Student: The target is an archaeal DUF86 domain-containing protein.

Target sequence: MNLKDLIREVIERGIYYEGAIILKSLAEKLHDIEKGEGDCGIIEAFEIGLLLGSLRNHLFYDEYIKLENLVLDSIEKCLLRKK

Starting minibinder: MSAEEVAEILKTFKAAKVFADALAAVRYRGRGLTDEQRAEILRNLERRLEEIKREVVEALRRQ

Here is the predicted structure of the unmutated complex.
Amino acid sequence: MNLKDLIREVIERGIYYEGAIILKSLAEKLHDIEKGEGDCGIIEAFEIGLLLGSLRNHLFYDEYIKLENLVLDSIEKCLLRKK
Amino acid sequence: MSAEEVAEILKTFKAAKVFADALAAVRYRGRGLTDEQRAEILRNLERRLEEIKREVVEALRRQ
């Protein structure tokens, strides 16, 4: 499952406005990384972690674990490109 | 990028995630707390978050 499909499913089942804003912010950061315009240094990793952790209350456990794995995959891919 | 730098980045991500989860748990679920106790704990956690942010910036400057 990719990030777009996960976000669509979460929005369609219903999520509070606050959670939708946080999810959108996280998605934008991951999109920037994917485009090669984002950074995956220590400050960006800190900010991404804060956004993901803030979503725990807004997601079902299985959705949260899926999102966490997608986030980790994005960070790891970014770090490999910087080698 | 060294293995130490990669480890520090991943450690920082995980620490921030855990901390944000704790803040949310107190803010929205605060079981067994009065409103006053919850507000005090949230202020302390937010202050601690700002301290951690400063520590991260300082660590970057030393590299």

Tutor: The structures and effects discussed here are a model's predictions, plausible but not confirmed by measurement.

Student: The binder's Lys53, in its second helix, rests against target Phe46. What does Lys53Tyr do?

Tutor: Computed binding stays about the same, so the starting design is kept. Tyrosine also lies against Phe46, while binder Leu10 loses touch with target Leu79. An aromatic ring seems to offer no advantage here.

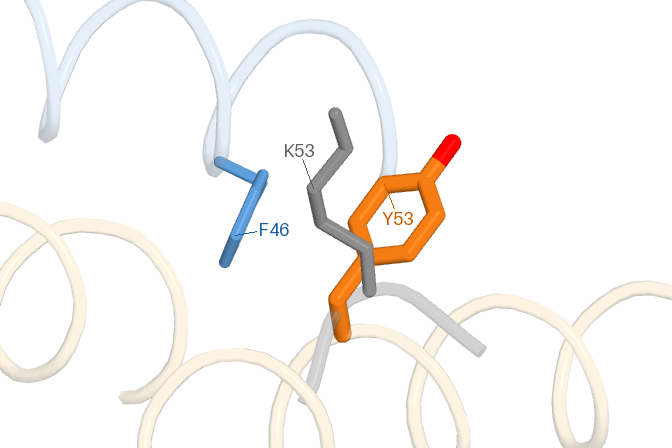
Lys53Tyr beside target Phe46, with the old side chain in gray, the new one in orange and the target in blue. The close-ups each come from a single predicted structure, whose polar contacts are dashed; a bond that most other predictions lack is treated as absent in the text.

Student: What about Met1Trp, Phe13Val and Ala16Thr together? Met1 touches target Leu79 and Lys82, and Ala16 meets target Phe46, Gly49 and Leu50. Phe13, in the first helix, sits among target Ala45, Ile48, Gly49, Leu52, Val71, Leu72 and Ile75.

Tutor: The predicted effect is negative. The binder cannot be placed reliably, so its new contacts are unknown. Valine may underfill the hydrophobic pocket, or threonine may crowd a tight spot, but the substitutions cannot be judged separately.

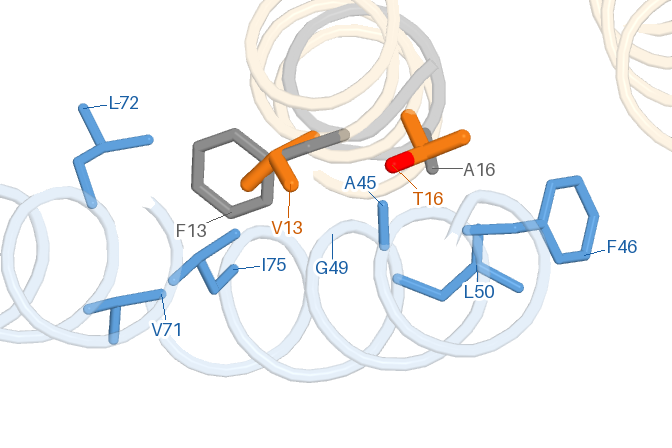
Phe13Val and Ala16Thr, with target residues including Phe46, Gly49 and Ile75.

Student: Another variant combines Glu8Gln, Lys53Arg and Leu60Ala. On the target, Glu8 touches Ile42, Lys53 touches Phe46, and Leu60 reaches both Ile42 and Ile43.

Tutor: Computed binding goes up sharply, making this the best design so far. Gln8 and Arg53 keep the same partners, and Ala60 touches only Ile43. Shedding a negative charge near an acidic target could help, as could relief of crowding at Ile42, though the credit belongs to the set.

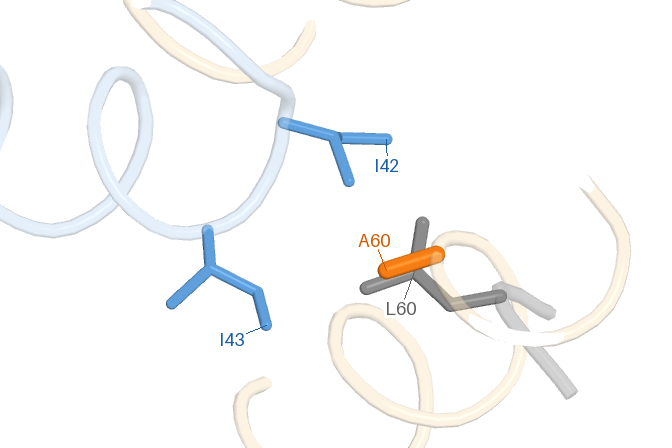
Leu60Ala beside target Ile42 and Ile43.

Student: From that design, what do Phe13Leu and Arg53Gln do? Phe13 occupies its hydrophobic pocket, and Arg53 lies against target Phe46.

Tutor: They are predicted to impair binding. Gln53 still meets Phe46, but Leu13 reaches only target Ala45, Ile48 and Gly49. New contacts elsewhere, including binder Val6 with target Leu79, do not make up the difference. Leucine probably cannot fill the pocket as the ring does, although Gln53 may contribute.

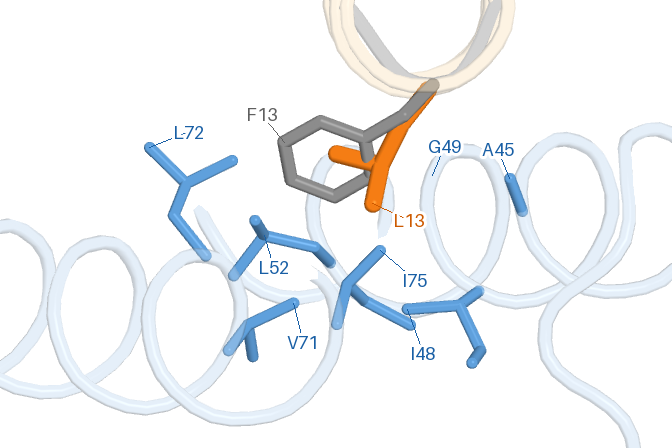
Phe13Leu among target Ala45, Ile48, Gly49, Leu52, Val71, Leu72 and Ile75.

Student: Binder Asp21 lies against target Arg56, and binder Leu49 against target Phe46 and Leu50. How do Asp21Tyr and Leu49Val fare?

Tutor: The pair is expected to reduce affinity greatly. Both new residues keep the same neighbors, so the contacts don't explain it. Losing a negative charge near arginine and shortening a hydrophobic side chain are both possible causes.

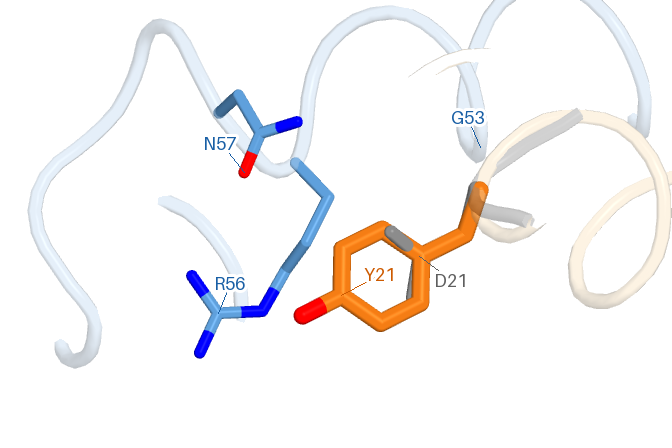
Asp21Tyr with target Gly53, Arg56 and Asn57.

Student: And Ala15Glu with Ala24Gly? Ala15 has no consistent contact with the target, and Ala24 only grazes target Asn57.

Tutor: The predicted effect is positive, and both are carried forward. Glu15 still has no regular partner, and Gly24 remains at the fringe of Asn57. The contacts reveal neither the reason nor which substitution matters.

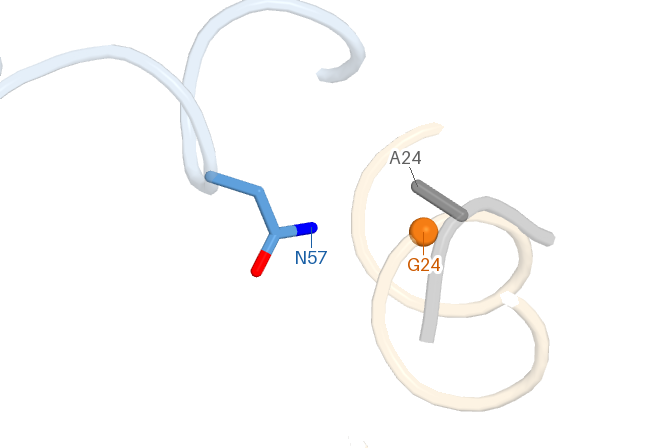
Ala24Gly near target Asn57.

Student: Binder Arg29 makes a hydrogen bond to target Asn57. What happens with Arg29Gln?

Tutor: Predicted affinity is essentially unchanged, and arginine stays. Glutamine also bonds to Asn57, which suggests that the positive charge is dispensable.

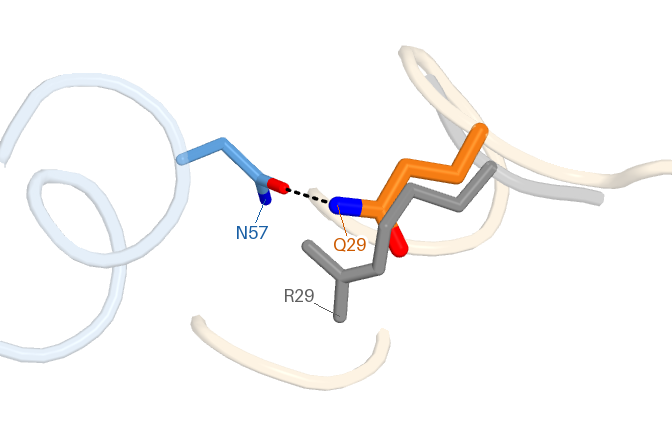
Arg29Gln beside target Asn57.

Student: Next come Lys17Arg and Ala60Val. Lys17 lies along target Gly49 and Leu52 and forms a salt bridge with target Glu68, while Ala60 touches target Ile43.

Tutor: Computed binding goes down steeply. Arg17 keeps those contacts, salt bridge included, and Val60 adds target Ile42. Leucine at 60 also touched Ile42 in a design with weaker predicted binding, so crowding there is plausible, but the bulkier arginine could be responsible too.

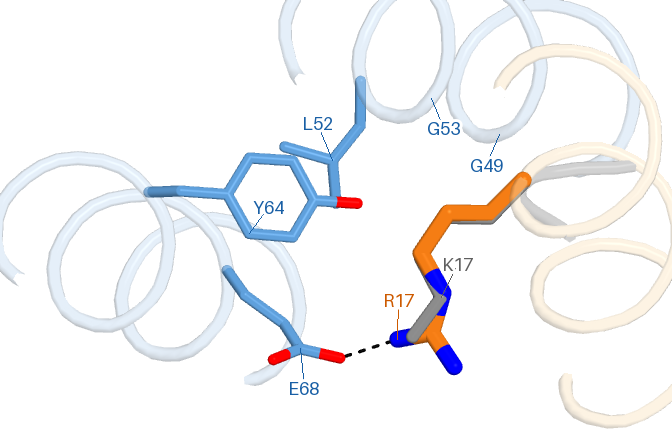
Lys17Arg with target residues including Gly49, Leu52 and Glu68.

Student: Binder Val56, in the second helix, contacts target Ile42, Ile43 and Phe46. What does Val56Ala do alone?

Tutor: It is expected to enhance affinity, and it joins the best design so far. Ala56 touches only Ile42. Binder Ala59 now reaches Ile42 as well, and binder Asp21 meets target Gly53, though binder Ala16 loses target Leu50. A smaller side chain probably lets the helix settle more comfortably against this bulky patch.

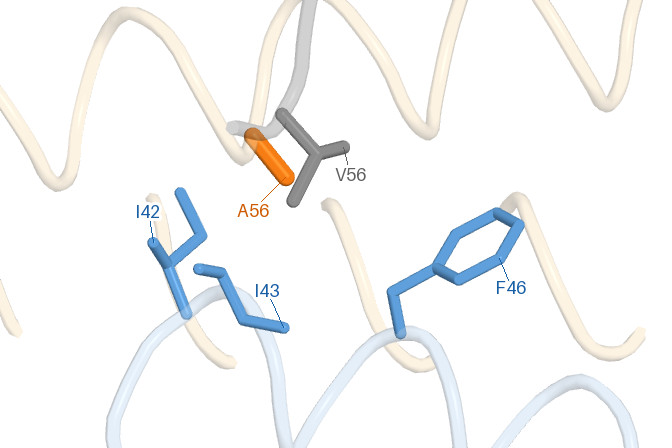
Val56Ala with target Ile42, Ile43 and Phe46.

Student: What about Met1Tyr and Ala20Val? Met1 rests on target Leu79 and Lys82, and Ala20 on target Leu50 and Gly53.

Tutor: The predicted effect is strongly negative. Both positions keep their partners, but binder Leu10 loses Leu79 and binder Asp21 loses Gly53, while binder Ala16 regains Leu50. Branched valine may wedge the helices apart near Gly53, although the tyrosine cannot be ruled out.

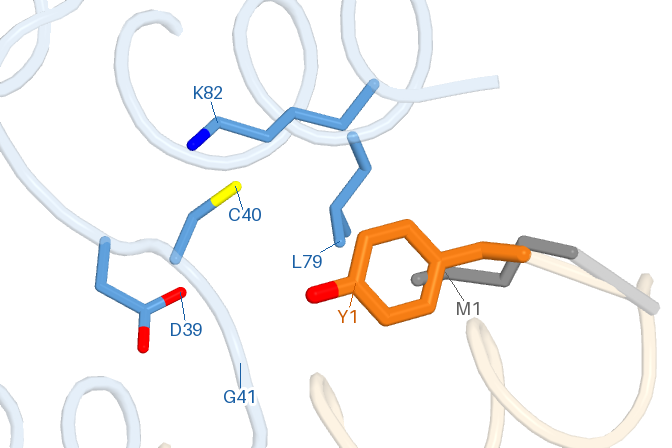
Met1Tyr with target residues including Cys40, Leu79 and Lys82.

Student: Consider Asp21Gly, Gln37Glu and Arg38Leu. Asp21 touches target Gly53 and Arg56, and the other two have no lasting target contact.

Tutor: This variant is predicted to impair binding severely. Gly21 trades that packing for a backbone hydrogen bond to Arg56, and binder Arg29 loses its bond to target Asn57. Glu37 and Leu38 remain off the interface. Glycine may cost both a useful side chain and helix stability, but its effect is not isolated.

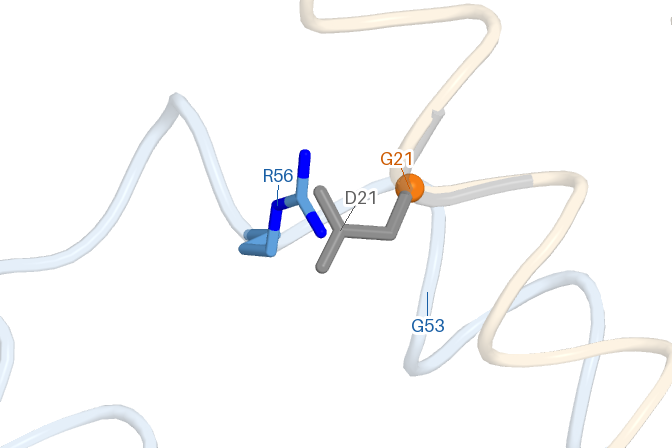
Asp21Gly beside target Gly53 and Arg56.

Student: Lys17Glu reverses the charge of the residue that touches target Gly49 and Leu52 and pairs with target Glu68. What follows?

Tutor: Computed binding hardly moves, and lysine is retained. Glu17 keeps the packing and forms a hydrogen bond to target Tyr64, despite sitting near the like charge of Glu68. Binder Lys14 takes over the salt bridge, which probably helps offset the repulsion.

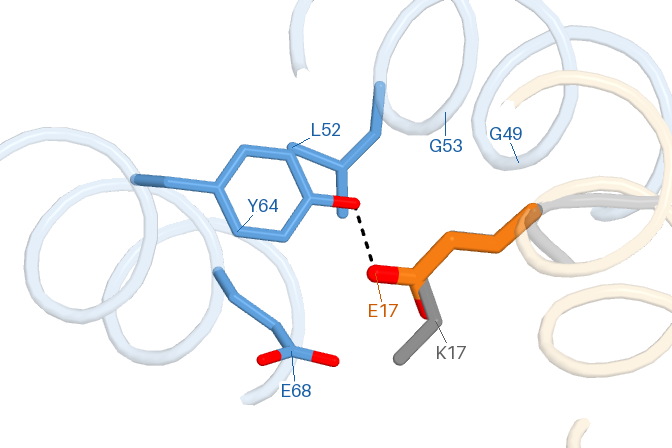
Lys17Glu with target residues including Leu52, Tyr64 and Glu68.

Student: Binder Ala16 faces target Phe46 and Gly49. How does Ala16Leu do?

Tutor: A large reduction in affinity is expected, and no dependable bound arrangement emerges. A glycine on the target helix allows a very close approach, likely leaving too little room for leucine. That also fits the earlier variant containing Ala16Thr.

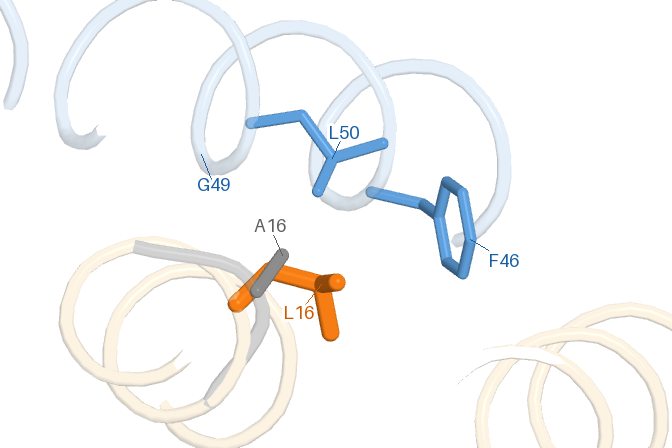
Ala16Leu with target Phe46, Gly49 and Leu50.

Student: And Ala20Gly, which removes the methyl group lying on target Leu50 and Gly53?

Tutor: Computed binding goes down a long way. Gly20 only brushes target Leu50, Gly53 and Ser54. Some contacts appear, such as binder Tyr28 with target His58, but binder Leu10 and Ala56 lose target Leu79 and Ile42, respectively. The methyl probably both fills a small space and steadies the helix.

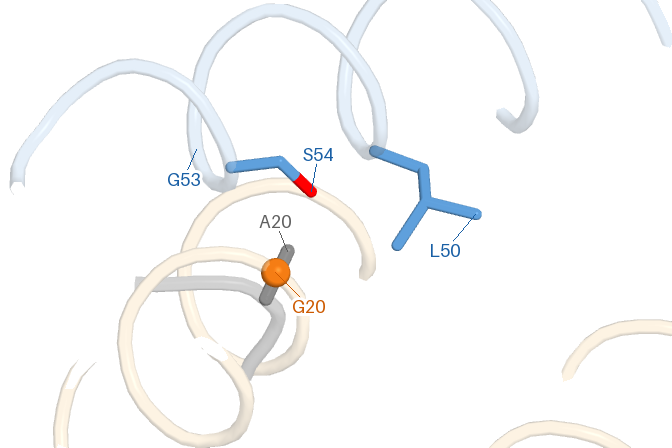
Ala20Gly with target Leu50, Gly53 and Ser54.

Student: What does Leu49Asn do, where leucine lies against target Phe46 and Leu50?

Tutor: It is predicted to impair binding greatly. Asn49 scarcely reaches either residue, and among other shifts binder Ala60 loses target Ile43. A polar amide is likely a poor cover for this hydrophobic surface.

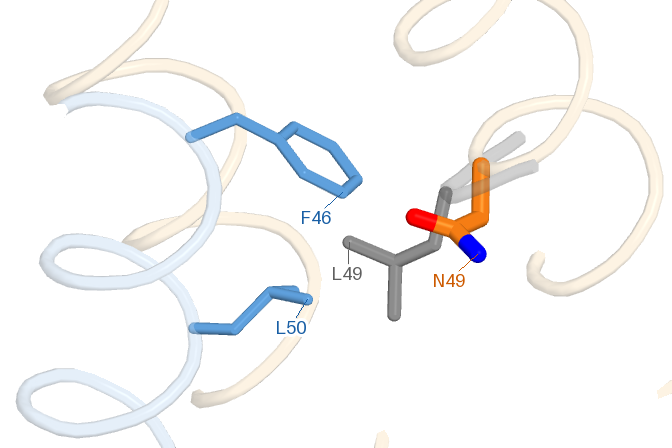
Leu49Asn beside target Phe46 and Leu50.

Student: How about Asp21Asn with Ile52Trp? Asp21 meets target Gly53 and Arg56, and Ile52 meets target Phe46.

Tutor: Their predicted effect is large and negative. Asn21 keeps only Arg56. Trp52 stays on Phe46, but binder Ala56 and Ala59 both lose target Ile42. Tryptophan may lift the second helix away, and the lost charge at 21 may matter too.

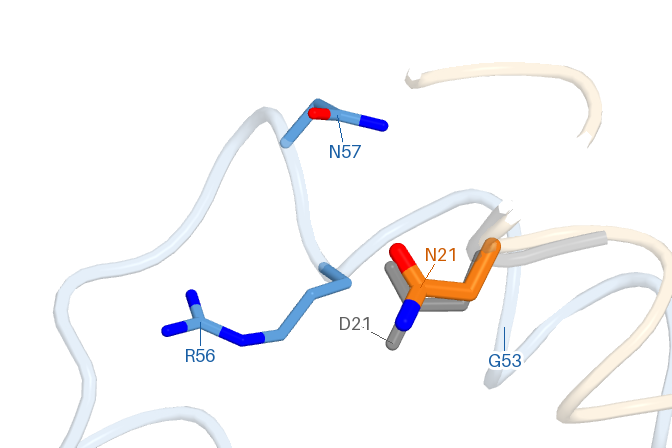
Asp21Asn with target Gly53, Arg56 and Asn57.

Student: Arg29Leu replaces the side chain that hydrogen-bonds to target Asn57. What is the result?

Tutor: The predicted effect is roughly neutral, so arginine remains. Leu29 loses the bond and only skims Asn57, suggesting that this bond contributes little.

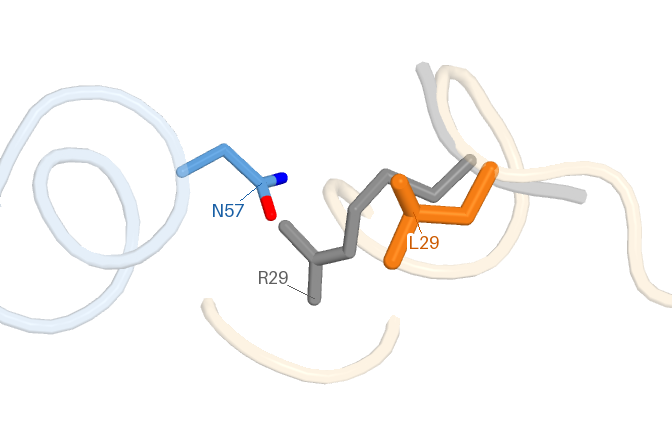
Arg29Leu near target Asn57.

Student: Which design is best overall?

Tutor: The one carrying Glu8Gln, Ala15Glu, Ala24Gly, Lys53Arg, Val56Ala and Leu60Ala. Its computed binding is far better than that of the starting design, and its interface is modelled with confidence.

Final sequence: MSAEEVAQILKTFKEAKVFADALGAVRYRGRGLTDEQRAEILRNLERRLEEIRREAVEAARRQ

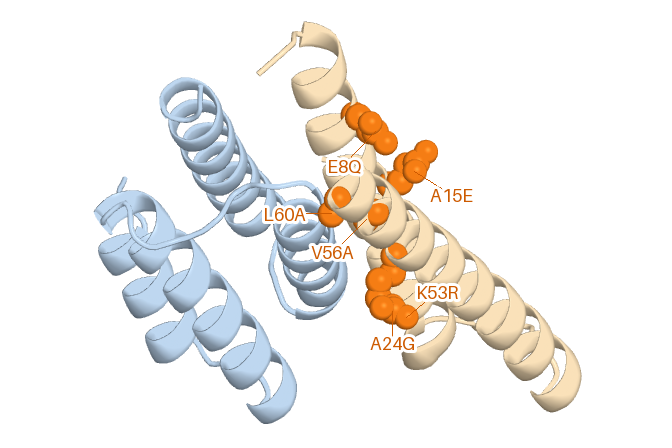
The whole final complex, with the target in pale blue, the binder in pale orange and side chains that differ from the start as orange spheres.

Student: So what does this target want from a binder?

Tutor: The predictions favor a closely fitted hydrophobic interface. On the binder's first helix, that means a large ring such as Phe13 in the pocket lined by target Leu52, Val71, Leu72 and Ile75, although its replacements always come with other substitutions. Alanine suits binder positions 16 and 20, opposite target Gly49 and Gly53. Leucine at 16 and glycine at 20 are each enough to lower computed binding sharply.

On the second helix, the predictions favor hydrophobic Leu49 and Ile52 against target Phe46, and small residues at 56 and 60 against target Ile42 and Ile43. The evidence is cleanest for Leu49 and Ala56. Binder Asp21, near target Arg56, also looks worth keeping, since every variant replacing it does much worse, though none changes it alone.

The binder's charge at 17 and hydrogen bond at 29 appear negotiable, and position 53 tolerates tyrosine in place of lysine. What the predictions discourage is adding bulk where the helices come closest, underfilling the Phe13 pocket, and putting a polar side chain at binder position 49.